A protein surface made of helices offers few free backbone groups to pair with, so a binder has to work mostly with side chains. At this site, small alanines and larger hydrophobic residues lay among glutamates, an aspartate and lysines, and the problem was to cover the nonpolar parts without stranding a charge. The target was a CZB domain-containing protein from Ferrimonas balearica, and the binder was a nanobody. All structures and all effects on binding described here came from prediction, with nothing measured at the bench.

Target sequence: MHGAIERNAELGFIETVKMDHLSWKATVYRAAVSGKAEGDMGDHTTCRLGQWYYCGDGRKYHIGKAEFAALEAPHKAVHEFGVAALEAVAEGKPAGSLLLAMEEASDALMQGLDRLVQS

Starting nanobody: QVQLAESGGGLVQPGGSLRLSCSASGGSFYMAASGWYRQAPGKQRELVASILGYLGTNTNYADSVKGRFTISRDNVEKRVYLEMNNLKPEDTAVYYCNAEYRGDDYWGQGTQVTVSS

Co-folded model of the target and the binder:
Amino acid sequence: MHGAIERNAELGFIETVKMDHLSWKATVYRAAVSGKAEGDMGDHTTCRLGQWYYCGDGRKYHIGKAEFAALEAPHKAVHEFGVAALEAVAEGKPAGSLLLAMEEASDALMQGLDRLVQS
Amino acid sequence: QVQLAESGGGLVQPGGSLRLSCSASGGSFYMAASGWYRQAPGKQRELVASILGYLGTNTNYADSVKGRFTISRDNVEKRVYLEMNNLKPEDTAVYYCNAEYRGDDYWGQGTQVTVSS
């Protein structure tokens, strides 16, 4: 079922969702620097990667693979730490540990996506 | 509400080992910073070990425990550990788990560690 056309589309989608998360993190930093509240940042289930993972072609084609299962934790962590950092800034609390954790989770997610496409 | 619970304390002879565990409950979350503190009777609570970030590689230890104690964390299972080796009578204290969740600090109730011959 995973032909060459479908694999090429999936590689393009994976690059798209990497860019989505880079843009998402940029929004976190912009909001943290400006002190202005962002609107609904969503969570790991509402982004394109989350939709693909829980409800879409990711689940359909990759459920049961270790590389697929390994994506959930770092993906959830990126969103949770980023949102927590914004909440801390809005309340005048330090956010440095939260932003560090967000970046470490983001690196783990990017590496996990790379491993999935190479498997 | 987030709650932390320690376990693994007890009575041990000098030179012995213990492993403390701290579990977190109250929703789904990942901790950005966690640590172990201890307090002996009549003394101030002091940092024993801390772990920062998602990957668990950014660790810090009190000088008195370096080389003997190891902190680690499992963010998926929401657990923080303290492996204590080569225990000494001066390690006798109540040990407290601490974690930062969403910008707030949380503390466990403590577990007693007693090192005595």
């Amino acid at each position: 079922m995973h032909g060459a056309i479908e694999r090429n589309a999936e590689l393009g989608f994976i690059e798209t969702v990497k860019m989505d998360h880079l843009s998402w993190k940029a929004t976190v930093y912009r909001a943290a620097v400006s002190g202005k509240a962002e609107g609904d940042m969503g969570d790991h289930t509402t982004c394109r990667l989350g939709q693909w993972y829980y409800c879409g072609d990711g689940r359909k084609y990759h459920i049961g693979k270790a590389e697929f299962a390994a994506l959930e934790a770092p993906h959830k962590a990126v969103h949770e730490f980023g949102v927590a950092a914004l909440e801390a800034v809005a309340e005048g609390k330090p956010a440095g540990s939260l932003l560090l954790a967000m970046e470490e989770a983001s690196d783990a997610l990017m590496q996990g996506l790379d491993r999935l496409v190479q498997s | 509400q987030v709650q932390l619970a320690e376990s693994g304390g007890g009575l041990v002879q000098p030179g012995g080992s213990l492993r403390l565990s701290c579990s977190a409950s109250g929703g789904s979350f990942y901790m950005a910073a966690s640590g172990w503190y201890r307090q002996a009777p009549g003394k101030q609570r002091e940092l024993v070990a801390s772990i920062l970030g998602y990957l668990g590689t950014n660790t810090n230890y009190a000088d008195s425990v370096k080389g003997r104690f190891t902190i680690s964390r499992d963010n998926v299972e929401k657990r923080v550990y303290l492996e204590m080796n080569n225990l000494k009578p001066e390690d006798t204290a109540v040990y407290y788990c601490n974690a930062e969740y969403r910008g707030d600090d949380y503390w466990g109730q403590g577990t007693q560690v007693t090192v005595s011959s």

Residues were numbered sequentially along each chain, without an antibody numbering scheme. In the starting model, the binder's Tyr30 and Ala32 in CDR1 and Tyr54 in CDR2 gathered around target Phe81, while Tyr54 and Leu55 made backbone hydrogen bonds to target Glu104. From CDR3, Glu100, Arg102 and Asp104 made polar contacts with target Ser97, Glu87 and Lys93, respectively. Each design was built on the best design so far and compared with it.

The first design, G53A in CDR2, was predicted to destabilize the complex severely. The binder's Gly53 had only grazed target Leu100, Ala101 and Glu104, and with alanine there, no reliable binding arrangement emerged. Glycine takes little room and allows backbone angles that other residues resist, so the added methyl may have crowded the target or distorted the loop leading into Tyr54. Gly53 was kept.

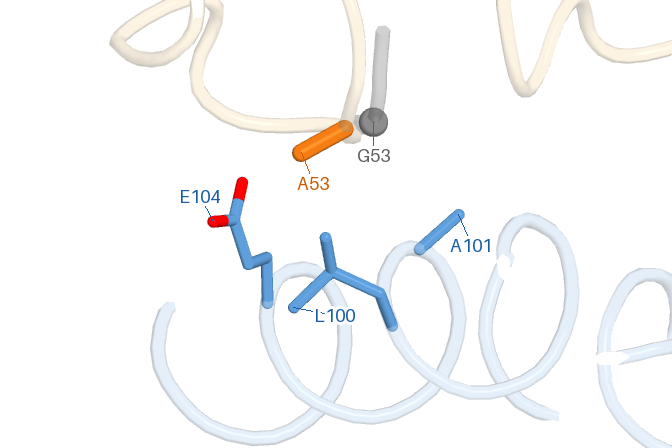
G53A beside target Leu100, Ala101 and Glu104, with the old side chain in gray, the new one in orange and target residues in blue. Each close-up shows one of several predicted models, with close polar atoms joined by dashes; the text follows the consensus of the predictions, so the two can differ.

With S28E and A32G together in CDR1, predicted binding dropped sharply. The binder's Ser28 had been at the fringe of target Lys76 and Glu80, and its Ala32 had rested against Phe81, Ser97 and Leu98. The variant had no dependable placement on the target. A glutamate near Glu80 could have been repelled, and glycine could have left a gap in a hydrophobic contact, but the two effects could not be separated. Neither replacement was kept.

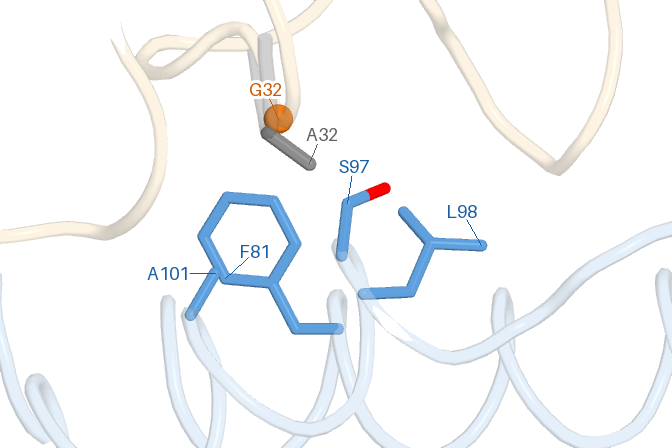
A32G with target Phe81, Ser97, Leu98 and Ala101.

Next to the starting design, the L55Y variant in CDR2 was predicted to bind better. The binder's Leu55 had contacted only target Glu104. Tyrosine retained that backbone hydrogen bond, lay along Glu104, Asp107 and Ala108, and added hydrogen bonds to Asp107 and to the backbone of Glu104 and Ala108. Neighbouring Tyr54 gained contact with target Ala108 and lost it with Phe81. A ring tipped with a hydroxyl seemed well suited to this partly nonpolar, partly acidic stretch of helix, and the variant became the best design so far.

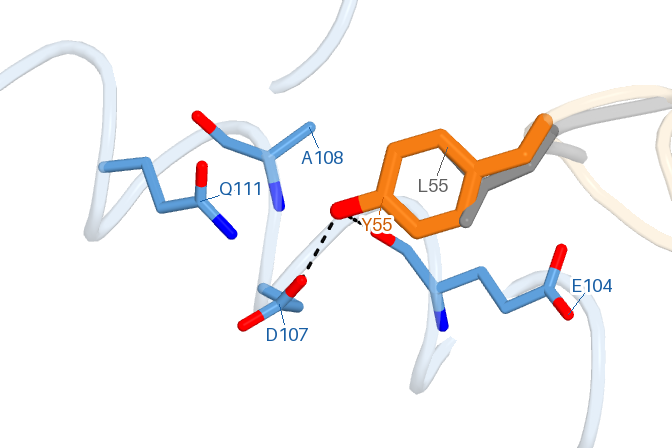
L55Y with target Glu104, Asp107, Ala108 and Gln111.

R102Y, in CDR3, was computed to destabilize the complex by a wide margin. The binder's Arg102 had lain against target Ala84 and formed a salt bridge with Glu87. Tyrosine still touched both residues but had no positive charge to offer the carboxylate. The lost ion pair was the likely cost, and arginine stayed.

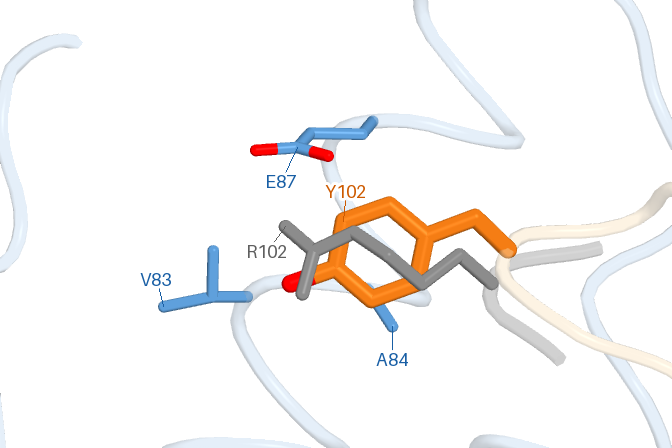
R102Y with target Val83, Ala84 and Glu87.

Given F29A in CDR1 and G103A in CDR3, predicted binding rose. The binder's Phe29 had covered target Glu80, Phe81 and Ala84, whereas Ala29 only brushed Glu80. At binder position 103, a glycine that scarcely reached target Lys93 and Leu98 gave way to an alanine seated against Glu87 and Ala88. Elsewhere, the binder's Tyr30 gained a backbone hydrogen bond to Glu80, Tyr54 returned to Phe81 and Glu100 met Leu98, while Ala32 left Ser97. The interface appeared to have settled differently, though this design alone could not show which replacement was responsible. Both were carried forward.

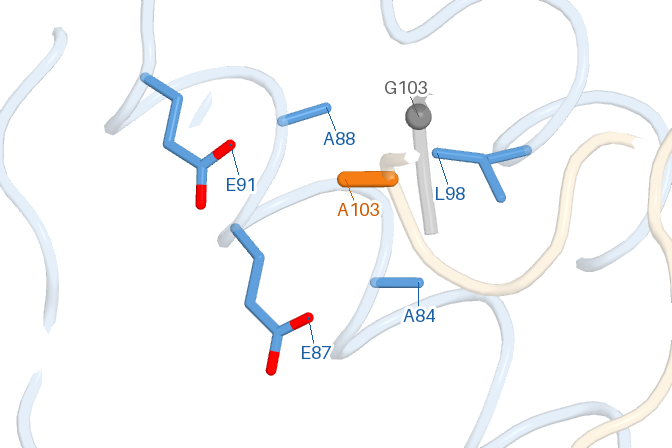
G103A with target Ala84, Glu87, Ala88, Glu91 and Leu98.

The Y54L variant was expected to bind far worse than the best design so far. The binder's Tyr54 had spanned target Pro74, Ala77 and Phe81 on one helix and Ala101, Glu104, Ala105 and Ala108 on another. With leucine, the model found no convincing complex. Alanines leave a helix face low and open, and a short branched side chain probably could not fill that space as a broad ring did. The replacement was dropped.

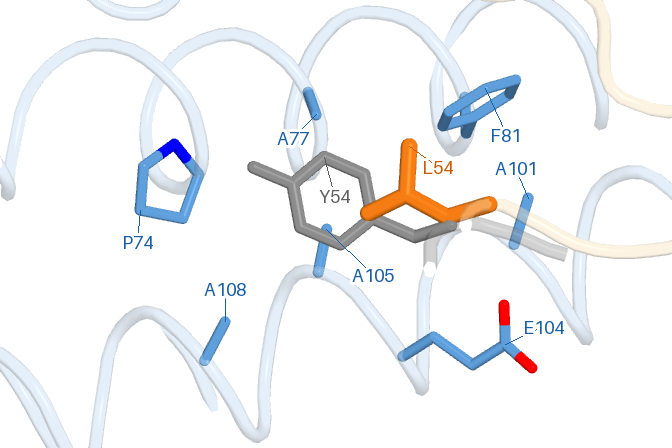
Y54L with target Pro74, Ala77, Phe81, Ala101, Glu104, Ala105 and Ala108.

Combining S28I and Y30K in CDR1 strongly destabilized the predicted complex. The binder's Ser28 had been marginal, and Ile28 found no lasting partner. Its Tyr30 had lain over target Lys76, Ala77 and Phe81 with a backbone hydrogen bond to Glu80, but Lys30 merely skimmed Phe81. CDR2 shifted too: Leu52 met target Ser97 and Leu100, and Tyr54 moved toward Ala73 and away from Pro74, Phe81 and Ala101. Loss of the Tyr30 ring was a plausible cause, although a contribution from Ile28 could not be excluded. Both replacements were discarded.

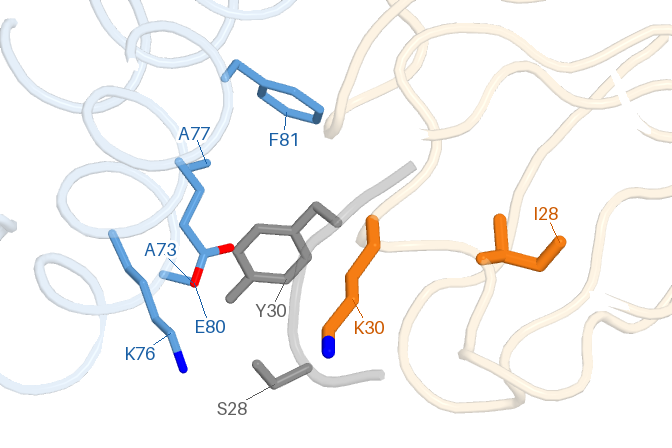
Y30K and S28I with target Ala73, Lys76, Ala77, Glu80 and Phe81.

On reversing one earlier replacement with A103G, predicted binding fell. The binder's Ala103 had sat against target Glu87 and Ala88, while glycine passed only loosely by Ala88, Lys93, Pro94 and Leu98. The contacts of binder Tyr30 with Glu80, Tyr54 with Phe81 and Glu100 with Leu98 disappeared, and Ala32 regained Ser97. Because Ala29 was still present, this isolated a benefit from Ala103, whose methyl may have both filled a small space and steadied CDR3. Ala103 was retained.

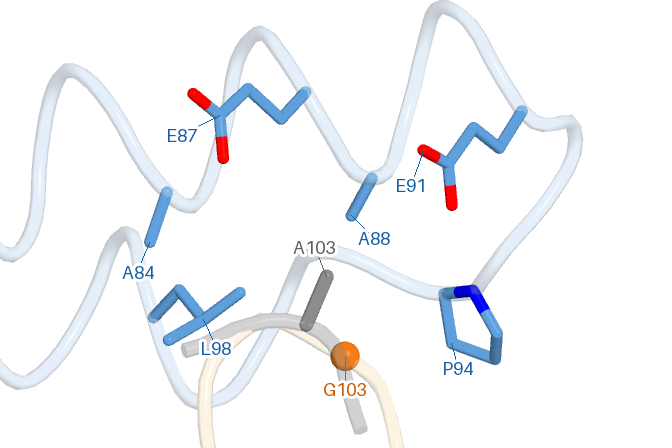
A103G with target Ala84, Glu87, Ala88, Glu91, Pro94 and Leu98.

Compared with the best design so far, the N58L variant in CDR2 bound worse in the prediction. The binder's Asn58 had hardly reached target Leu100. Leucine made a real hydrophobic contact there, but binder Tyr55 no longer lay against target Asp107. The new contact may have come at the expense of a more useful one, and Asn58 stayed.

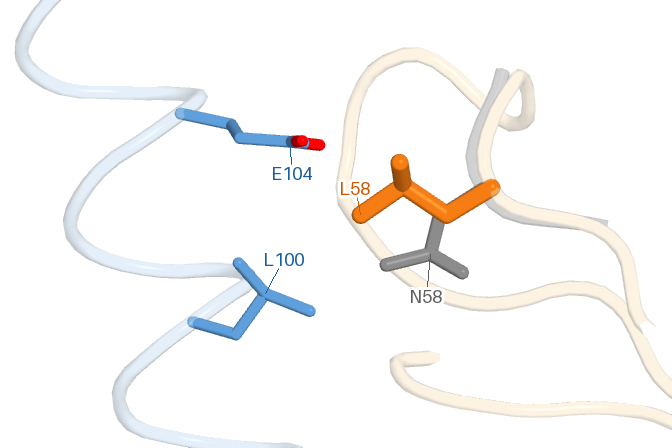
N58L with target Leu100 and Glu104.

Y55S was modelled as destabilizing the complex. Serine kept the backbone hydrogen bond to target Glu104 and added another hydrogen bond to that residue, but it lost the tyrosine's surface contact and its bonds to Asp107 and Ala108. Binder Arg102 regained target Ala84, and binder Asp104 moved out of an unfavorable approach to target Glu91, yet these changes did not compensate. Leucine and serine had now both done worse than tyrosine, which suggested that the position needed reach and a polar tip together. Tyr55 remained.

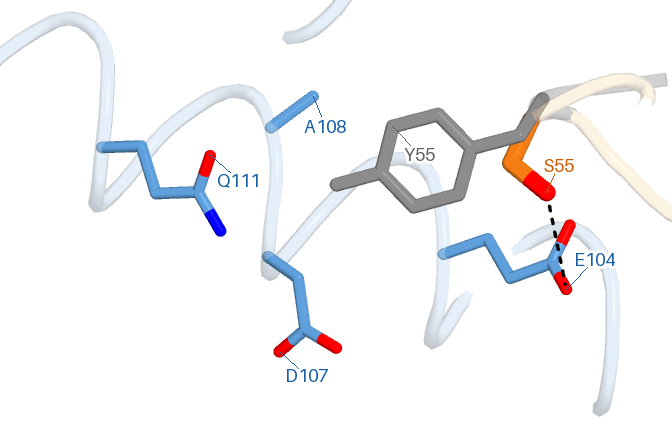
Y55S with target Glu104, Asp107, Ala108 and Gln111.

With Y54K, predicted binding dropped steeply. In place of the binder tyrosine's broad contact across two target helices, there was no trustworthy arrangement at all. Target Glu104 was nearby, but the floor of this site was largely alanine, proline and phenylalanine. Lysine presumably covered it poorly and brought a charge that was costly to bury, so it was not adopted.

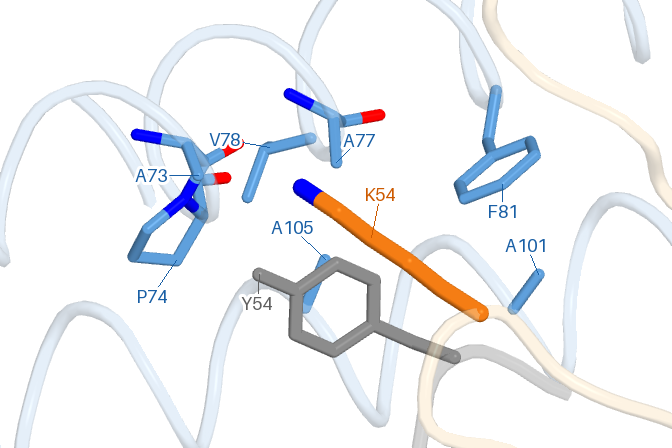
Y54K, laid onto the earlier design's pose, with target Ala73, Pro74, Ala77, Val78, Phe81, Ala101 and Ala105.

The R102L variant was predicted to bind worse than the best design so far. Leucine exchanged the binder's salt bridge to target Glu87 for contact with Glu80 and Ala84. Binder Tyr30 shifted toward target Ala73, losing Lys76 and its bond to Glu80, and Tyr54 lost Phe81. As with tyrosine at position 102, uncharged contact did not appear to substitute for the ion pair. Arg102 was kept.

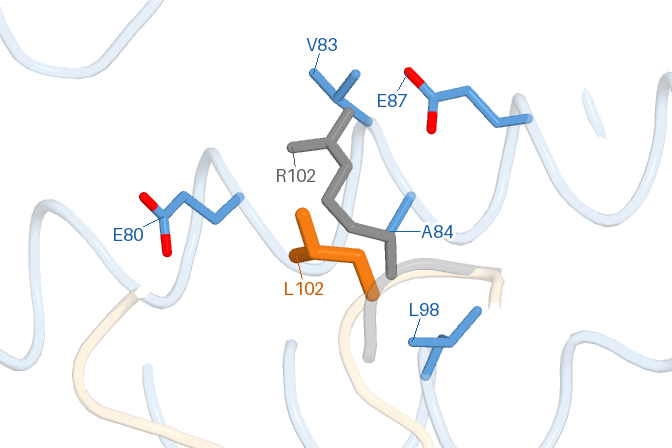
R102L with target Glu80, Val83, Ala84, Glu87 and Leu98.

Y54W stabilized the predicted complex. Like the binder's tyrosine, tryptophan lay against target Pro74, Ala77, Phe81, Glu104 and Ala105 and kept the backbone hydrogen bond to Glu104. It gave up Ala101 and Ala108 and reached Ala73, which binder Tyr30 now also touched. The contact was shifted more than extended, so the gain may have reflected a closer fit of the larger ring between the helices. This became the best design so far.

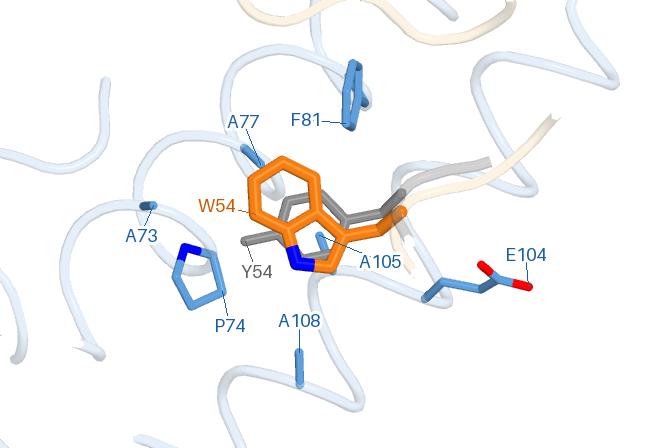
Y54W with target Ala73, Pro74, Ala77, Phe81, Glu104, Ala105 and Ala108.

Given L52A in CDR2, predicted binding stayed about level. The binder's Leu52 had only glanced off target Leu100 and Glu104. Alanine remained in faint contact with Leu100, and binder Asn58 closed in on that residue. The leucine side chain seemed to contribute little, but with no clear gain from shortening it, Leu52 was left in place.

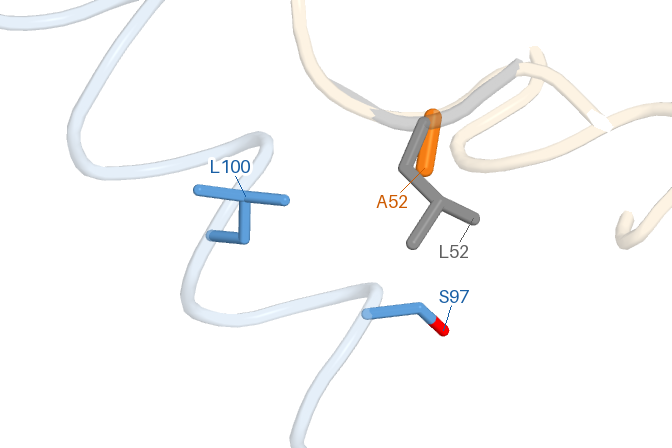
L52A with target Ser97 and Leu100.

Against the best design so far, the variant with L52V and W54F was computed to bind worse. Binder Val52 picked up contact with target Ser97. Binder Phe54 kept the backbone bond to Glu104 and resembled the earlier tyrosine, touching Ala101 and Ala108 but not Ala73. Since position 52 had tolerated alanine, the smaller ring was the likelier cause, although valine was never tested alone. Neither replacement was carried forward.

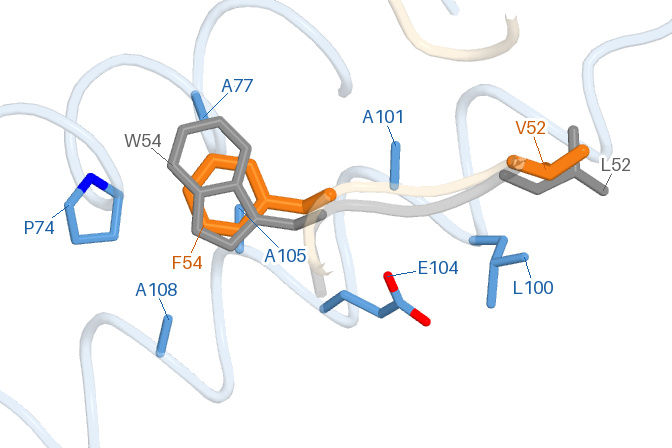
W54F and L52V with target Pro74, Ala77, Leu100, Ala101, Glu104, Ala105 and Ala108.

E100L, in CDR3, was predicted to destabilize the complex greatly. The binder's Glu100 had hydrogen-bonded to target Ser97 while resting against Leu98, and leucine preserved only the Leu98 contact. Binder Tyr30 lost its bond to target Glu80 as Ser28 gained one, and Trp54 traded Phe81 for Ala108. The bond to Ser97 may therefore have helped to position the whole binder. Glu100 stayed.

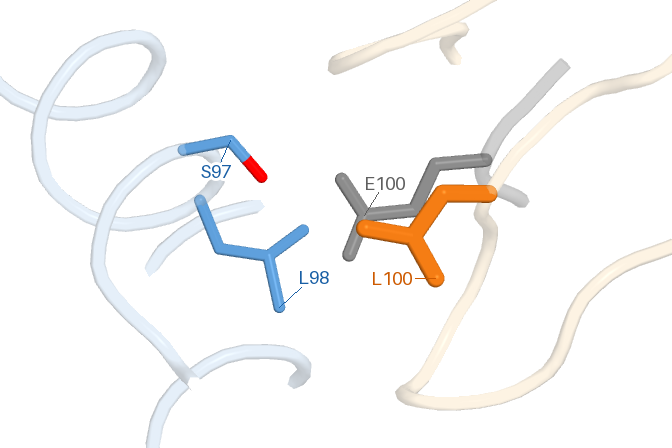
E100L with target Ser97 and Leu98.

With E100K, predicted binding dropped a long way. Lysine lost both target Ser97 and Leu98 and came only faintly within reach of Glu80. In the binder's CDR2, Trp54 lost target Phe81 and Tyr55 no longer lay against Asp107. Neither lysine nor leucine can accept a hydrogen bond through its side chain, which was consistent with a need for an acceptor opposite Ser97. The replacement was discarded.

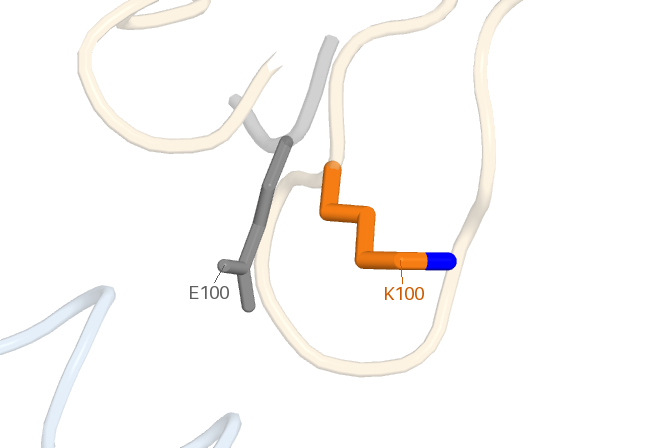
E100K, with the old binder laid onto the new pose and no target residue close enough to be drawn.

The best design overall carried F29A, Y54W, L55Y and G103A. It was predicted to bind far better than the starting nanobody, and its interface was modelled with confidence.

Final nanobody: QVQLAESGGGLVQPGGSLRLSCSASGGSAYMAASGWYRQAPGKQRELVASILGWYGTNTNYADSVKGRFTISRDNVEKRVYLEMNNLKPEDTAVYYCNAEYRADDYWGQGTQVTVSS

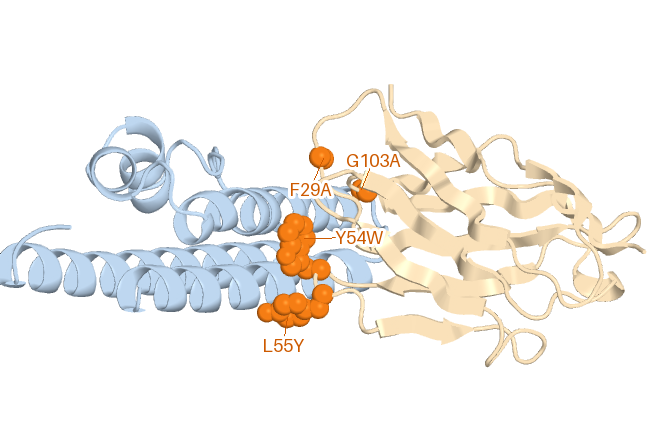
The whole final complex, with the target in pale blue, the binder in pale orange and the side chains that differ from the start as orange spheres.

Taken together, the predictions favored aromatic rings over the target's alanine-rich helices. Binder position 54 did best with tryptophan, lying across target Ala73, Pro74, Ala77, Phe81 and Ala105, and position 55 with tyrosine, which could both cover and hydrogen-bond to the stretch from Glu104 to Ala108. Binder Tyr30 and Ala32 completed the cover of target Phe81, though neither was varied alone. In CDR3, the predictions favored glutamate at 100 for target Ser97, arginine at 102 for Glu87 and alanine at 103 against Ala88. Binder Asp104 kept its salt bridge with target Lys93 but sat near the like charge of Glu91, and no alternative was tried.

Binder position 52 tolerated alanine, and the separate value of Ala29 remained unsettled. The changes that the predictions disfavored were enlarging Gly53, putting leucine or lysine at 54, shrinking Tyr55 or Ala103, and placing leucine at 58. They also weighed against giving up the polar pairings of Glu100 and Arg102, even where the new side chain still touched the target.